Shaping a minibinder against an Asticcacaulis antitoxin domain

A phenylalanine, set between a glycine and a proline in a loop of the target, marks this binding site. The target is an antitoxin Xre/MbcA/ParS toxin-binding domain-containing protein from an unclassified Asticcacaulis, and the binder is a helical protein of 72 residues.

Target sequence: MAHSAVLDQIKRASGGAAATPDFLHLVKIGFPVETLDSVAVEIAPAQSQFLDKIVPRASLARYKSRATNDGVRRLSQQTSERLFRVCSLWFMANDVFHNKDKAWRFLTTPNLMLAERKPWDVALDSEAGGRRVENILGRIQYGAAA

Starting binder: MSKKERKEEFKKALYTLFQLIKMVAKNKGLDVDEFEELYEERYEKINEDNHDEIFAYLFELMDEVAKEPKKK

A model of the two together, with the target as the first chain:
């Protein structure tokens, strides 16, 4: 019942978004802080240091203690972009390997095609780095079709 | 970037955002099947003219899920 009411409200609200900004603008306002915790629990439940790759620990404490904006505590644009890239690659790797442990191993193991850097680290450095990792995953997924 | 490449990037971003919402909902103990049904309703209406509206809708959904108290 509570779930249904929330979804109904969201459903109705979307009808009023005539000047809705593009995806980059949505990332500029920032994802909820809770997104980080959910990602850490799902991707690296045994790795307390996972969040350090996305956001400095001191910054995380500040995000969690902030006064809410519209009832939601938000990450910065930069942190939201890094989080989105990390998650995009996580979901893609899982689609490629069909195995959570194999996806994790790929993303955290130094890769010769990335100058012996971990794919995760390359993606966190830049959008271009993320695209390189994406290309490698695509070659793994479709290269056997040749 | 070609129209085909833009469409593929759009679909990838939609998929990622929706998976993030499901992940947060799952962490809160919410029934993710309900969110999947609502996403499918919006997906049937997706076209090149309304893709920003779909992203805004999903981002608003994320905010509402984030506000939910965590189930024990």
């Amino acid at each position: 019942m509570a779930h249904s009411a929330v979804l109904d409200q969201i459903k109705r609200a979307s009808g009023g978004a005539a000047a809705t900004p593009d995806f980059l603008h949505l990332v500029k306002i920032g994802f909820p802080v809770e997104t980080l915790d959910s990602v850490a629990v799902e991707i690296a439940p045994a790795q307390s240091q996972f969040l350090d790759k996305i956001v400095p620990r001191a910054s995380l404490a500040r995000y969690k203690s902030r006064a809410t904006n519209d009832g939601v505590r938000r990450l910065s644009q930069q942190t939201s972009e890094r989080l989105f890239r990390v998650c995009s690659l996580w979901f893609m790797a899982n689609d490629v390997f069909h195995n959570k442990d194999k996806a994790w191993r790929f993303l955290t193991t130094p890769n010769l095609m990335l100058a012996e850097r971990k794919p995760w680290d390359v993606a966190l450095d830049s959008e271009a780095g993320g695209r390189r990792v994406e290309n490698i995953l695509g070659r793994i997924q479709y290269g056997a079709a040749a | 970037m070609s129209k085909k490449e833009r469409k593929e990037e759009f679909k990838k971003a939609l998929y990622t955002l929706f998976q993030l919402i499901k992940m947060v909902a799952k962490n809160k103990g919410l029934d993710v099947d309900e969110f999947e049904e609502l996403y499918e309703e919006r997906y049937e209406k997706i076209n090149e003219d309304n893709h920003d509206e779909i992203f805004a809708y999903l981002f608003e959904l994320m905010d509402e899920v984030a506000k939910e108290p965590k189930k024990k």

The structures are computed, as is every verdict on whether binding rises, falls or holds; nothing is measured.

At the start, binder helix 1 lies across a largely nonpolar face that includes target F31, F84, C87 and F91. Helix 3 meets the target's N-terminal region and the loops bearing P32 and R74, while helix 2 makes little contact. Each trial mutates the baseline, the best design so far.

Trial 1 combines Q19F, M62K and A66R, for a large predicted loss. On helix 1, F19 extends the glutamine's contact with target F91 to V39, E42 and C87. On helix 3, however, both new basic residues leave target P32 for salt bridges with D22, and the binder docks differently. The ion pairs may be poor compensation for uncovering the proline.

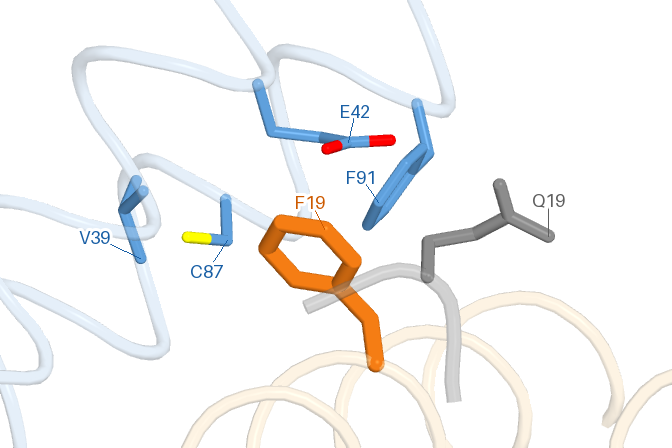
Q19F beside target V39, E42, C87 and F91, with the old side chain gray, the new one orange and the target's residues blue. Dashes in these pictures mark polar contacts in a single prediction; only those that persist from model to model count as bonds in the text.

Trial 2, M23K with D63F, comes out far behind in the prediction, and no reliable docking emerges. Binder M23 had rested against target S38, V39, E42 and F91, where a lysine's charge may be hard to shelter. The swap at 63 also removes a salt bridge with target R74, so either could be responsible.

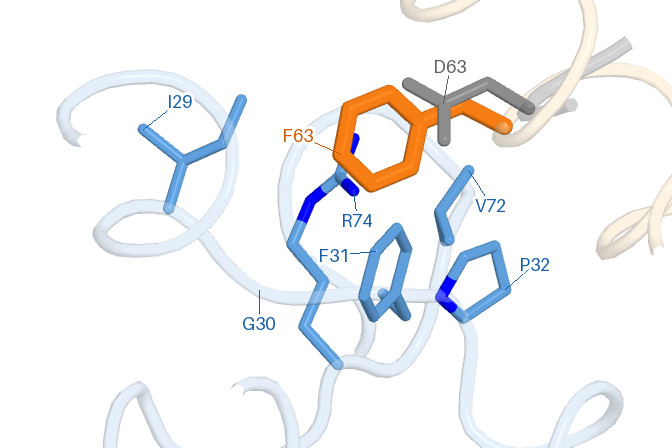
D63F near target F31, P32, V72 and R74, with the variant laid onto the earlier pose.

Trial 3 makes L38H, R42E and D52L, and the prediction is essentially level. The helix 2 positions had little hold on the target to lose. On helix 3, L52 keeps target P21 but releases T20 and D22 as the binder shifts, suggesting that the aspartate is dispensable.

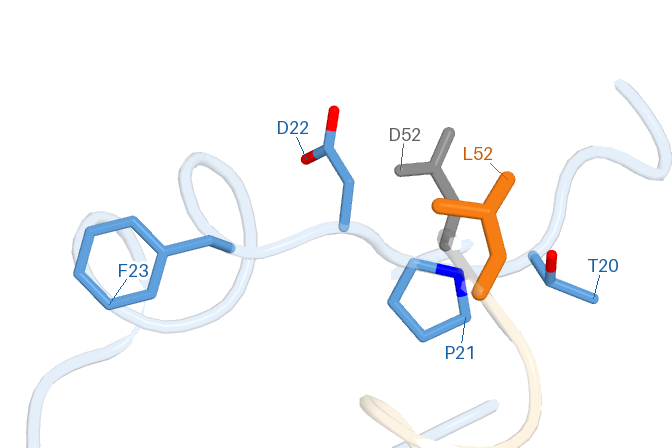
D52L beside target T20, P21, D22 and F23.

In trial 4, M1Y and L17K bring a large predicted loss. The terminal tyrosine merely grazes target R131. Binder L17 had lain against target F31; the lysine only brushes F31 and F84, and binder F59 loses F31 too. A charge probably disrupts this hydrophobic cluster.

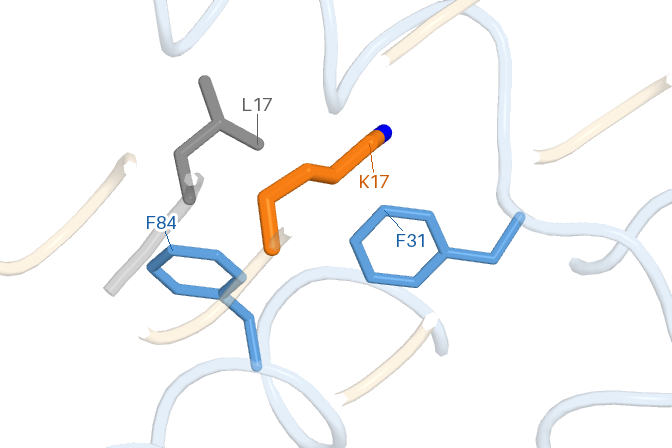
L17K with target F31 and F84.

Trial 5 tries L30I, D52L and F59K, with no appreciable predicted change. Neither I30, in a binder loop, nor L52 holds the target. K59 gives up target G30 and F31 and nears the like charge of R74, but retains L26 and I29, presumably through its aliphatic stem. The contacts do not explain why this costs so little.

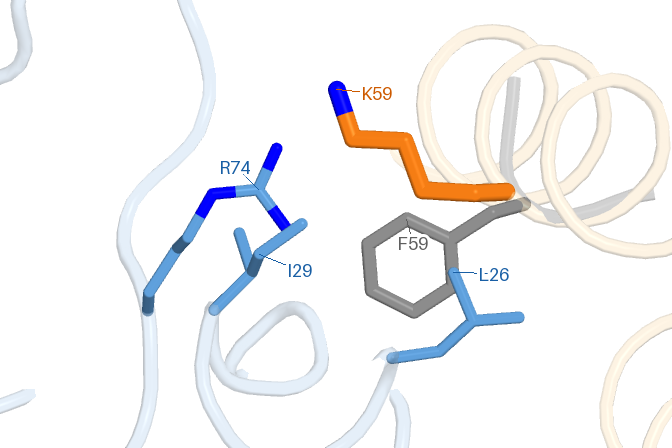
F59K near target L26, I29 and R74, with the old binder laid onto the new pose.

With L30Y and A66E, trial 6 falls far behind in the prediction. Position 30 stays off the interface. E66 still touches target P32, as the alanine did, but puts a carboxylate beside target E34. Repulsion could explain the shifted pose, in which helix 3 loses contacts with target I10, D22 and V72.

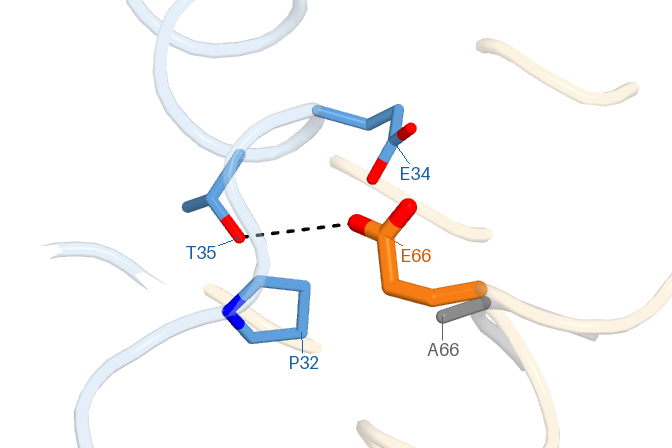
A66E near target P32, E34 and T35, with the old binder laid onto the new pose.

Trial 7 brings K26M, D52E and F55L, and predicted binding holds steady. Position 26 loses only a glancing contact with target E42. As the pose shifts, E52 moves over to target I10 and hydrogen-bonds to S14. L55 preserves the phenylalanine's contacts with target F23 and L26, so an aromatic ring seems optional there.

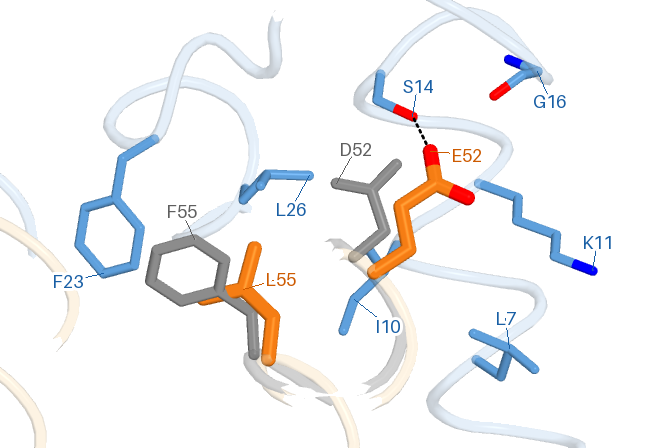
D52E and F55L among target I10, S14, F23 and L26, with the old binder laid onto the new pose.

Trial 8, comprising A13Y, Q19R and E68A, is a predicted tie. Y13 reaches target F23 and F84, where alanine hardly made contact, and R19 adds a salt bridge with target D95 while keeping F91. A68 drops a faint contact with target V6. The binder shifts and helix 1 loses touch with target C87 and T35, perhaps cancelling the additions.

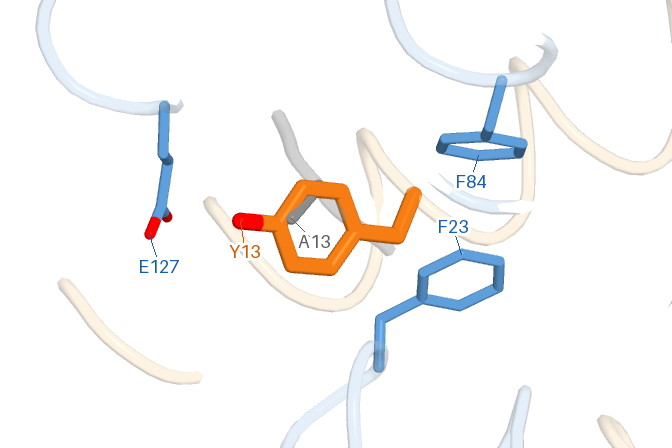
A13Y with target F23, F84 and E127.

Trial 9 pairs M23R with D52I and gives a large predicted loss, with no dependable pose. Position 52 has already tolerated leucine and glutamate, so suspicion falls on the arginine. Like the earlier lysine, it puts a charge where methionine met target V39 and F91, and the nearby E42 apparently cannot compensate.

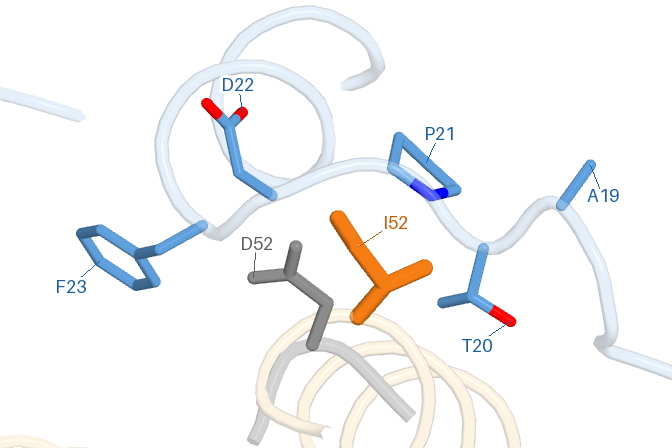
D52I near target T20, P21 and D22, with the variant laid onto the earlier pose.

V24E, E41V and E53F leave trial 10 far behind in the prediction, and the binder finds no settled placement. Position 41 was off the interface and 53 only skimmed target T20. Binder V24 sat against target T35, so an acid there, next to target E34, is the likeliest cause, though it is not tested alone.

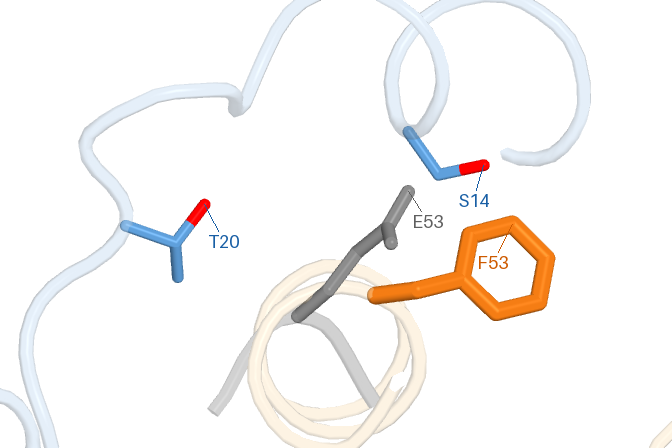
E53F near target S14 and T20, with the variant laid onto the earlier pose.

Trial 11 introduces Q19K and M23L, for a predicted gain. K19 stays against target F91, while L23 keeps V39, E42 and F91 and releases S38. The binder shifts, its T16 gaining a hydrogen bond to target S88 and its Y57 leaving target I10. Leucine may seat the helix better while keeping position 23 nonpolar, but neither mutation can be credited alone. Both enter the baseline.

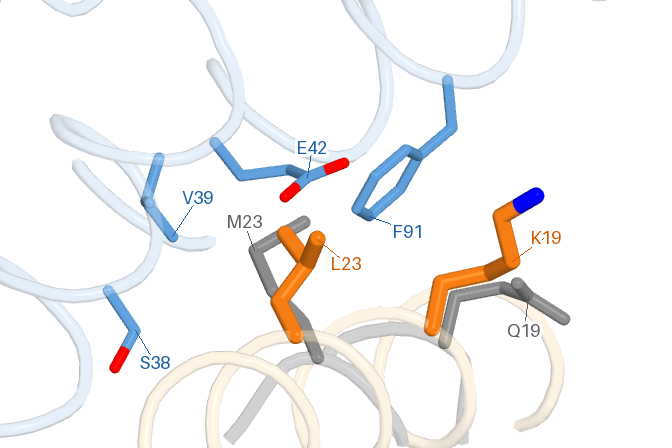
M23L and Q19K against target S38, V39, E42 and F91.

Trial 12 makes Y15A, D52W and E60L, and comes out behind in the prediction. Alanine removes the tyrosine's hydrogen bond to target D95, and L60 trades a hydrogen bond to the backbone of target H3 for nonpolar contact with V6 and I10. W52 leaves target T20 and P21 for I10, K11 and S14. Binder K19 picks up D95, but the K12 salt bridge to target E134 and the T16 bond to target S88 disappear. The lost polar anchors plausibly outweigh the added packing.

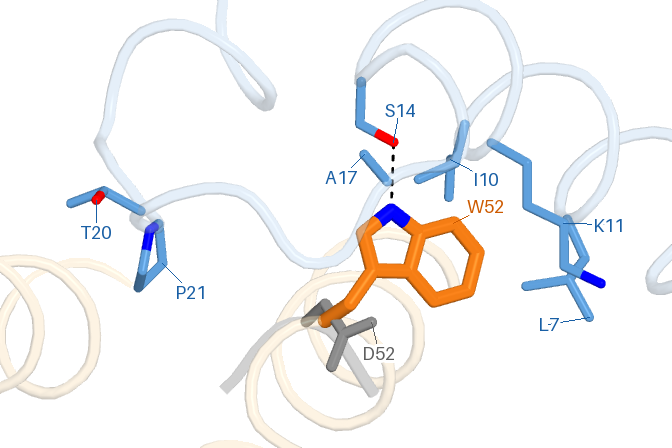
D52W among target I10, K11, S14, T20 and P21.

In trial 13, A13R, V24I and I54V make no real predicted difference. R13 lies against target F23 and F84, which alanine only grazed, I24 meets target T35 just as valine did, and position 54 remains out of contact. As with tyrosine, filling the space at 13 brings no evident benefit.

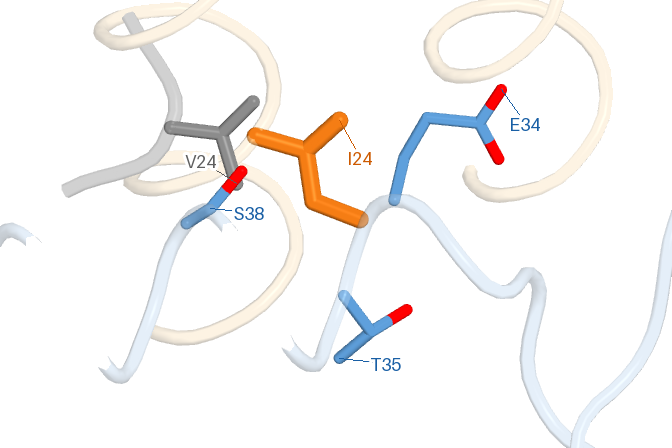
V24I beside target E34, T35 and S38.

Trial 14 combines T16V, N27V and E60W, producing a large predicted loss and no trustworthy pose. Each removes a hydrogen-bonding side chain: T16 bonded to target S88, N27 to S38, and E60 to the H3 backbone. Valine matches threonine's shape but lacks its hydroxyl, and tryptophan adds considerable bulk. Their separate costs are unknown.

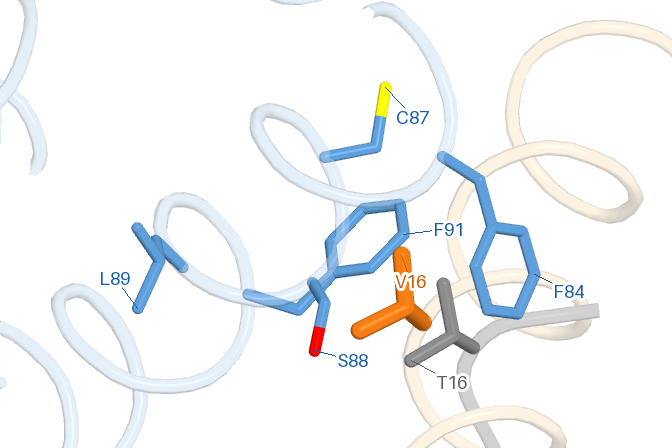
T16V near target F84, C87, S88 and F91, with the variant laid onto the earlier pose.

Trial 15, L20M with M62E, ends far behind in the prediction. On helix 1, M20 keeps target F84 and C87 and exchanges F91 for F31 and L83. E62 gains a salt bridge with target R74 but loses F31, and the shifted binder forfeits the T16 bond to target S88. As in trial 1, an ion pair from position 62 seems a poor substitute for nonpolar cover.

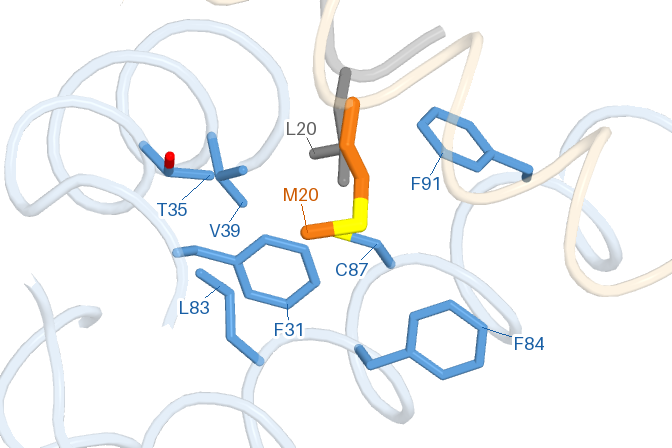
L20M among target F31, L83, F84, C87 and F91.

Trial 16 makes A13R, V24F and D63I, and comes out ahead in the prediction. R13 again meets target F23 and F84. F24 spreads beyond target T35 to P32 and E34. I63 surrenders the aspartate's salt bridge but still touches target V72 and R74, and adds V6 and P32. Binder K28 now pairs with target E34, although helix 1 loses some contact with C87 and F91. Since A13R appeared in a level trial, enclosing P32 with F24 and I63 is the likelier explanation. All three mutations join the baseline.

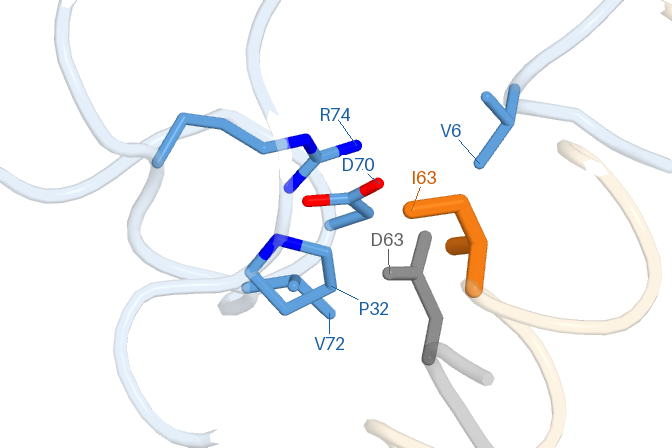
D63I with target V6, P32, D70, V72 and R74.

Trial 17 applies I21A, F24I and M62E, at a large predicted cost. I24 retains only target T35, releasing P32 and E34, and the salt bridge from binder K28 goes too. E62 still touches target F31 and P32, but sets a charge against them. Position 21 has no target contact, though alanine could weaken the binder's own core.

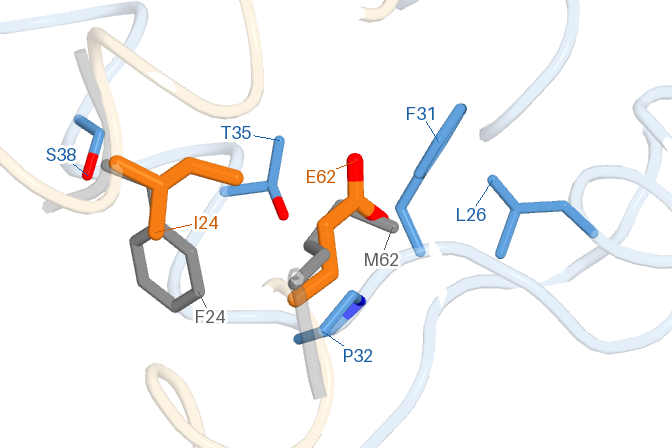
M62E and F24I near target F31, P32 and T35, with the old binder laid onto the new pose.

For trial 18, F55V and L58G, the predicted loss is large. V55 leaves target F23 for L26, whereas the leucine tolerated earlier reached both. Position 58 makes no steady target contact, but glycine may destabilize helix 3. The binder also loses its contact with target D22 and its salt bridge to target E34.

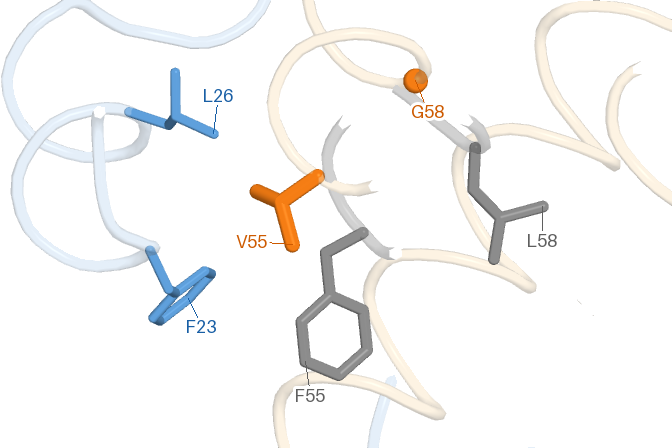
F55V and L58G with target F23 and L26.

The best design is that of trial 16, carrying A13R, Q19K, M23L, V24F and D63I. It comes out far ahead of the start in the prediction, with a confidently modelled interface.

Final binder: MSKKERKEEFKKRLYTLFKLIKLFAKNKGLDVDEFEELYEERYEKINEDNHDEIFAYLFELMIEVAKEPKKK

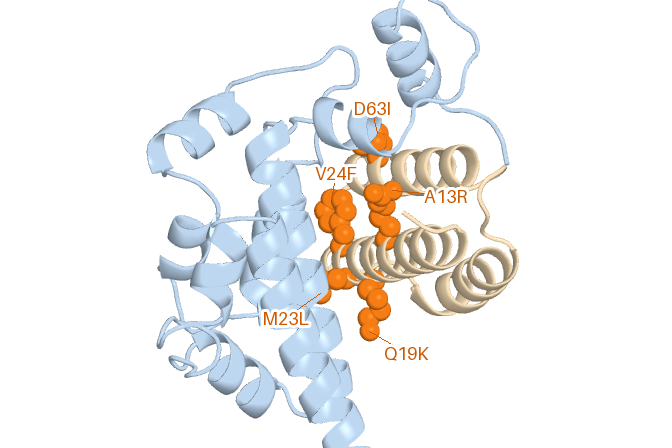
The final complex, with the target pale blue, the binder pale orange and the side chains that differ from the start as orange spheres.

Mutations always came in groups, so the lessons for single positions are inferences. The predictions favor nonpolar cover around target F31 and P32: phenylalanine at binder 24, methionine at 62, isoleucine at 63 and alanine at 66. They also favor leucines at binder 17, 20 and 23 along the face running from target F84 to V39, and a large hydrophobic residue at 55 against target F23.

Around that core, the favored design keeps hydrogen bonds from binder Y15 to target D95, N27 to S38 and E60 to the N-terminal backbone, along with threonine at 16 beside target S88. Binder lysines at 12 and 28 pair with target E134 and E34, and another at 19 lies against F91. Binder positions 13 and 52 accept varied side chains, and 59 tolerates lysine. The predictions argue against charges at binder 17, 23, 24, 62 and 66, even where a salt bridge is on offer, and against shrinking side chains that may support the binder's own helices.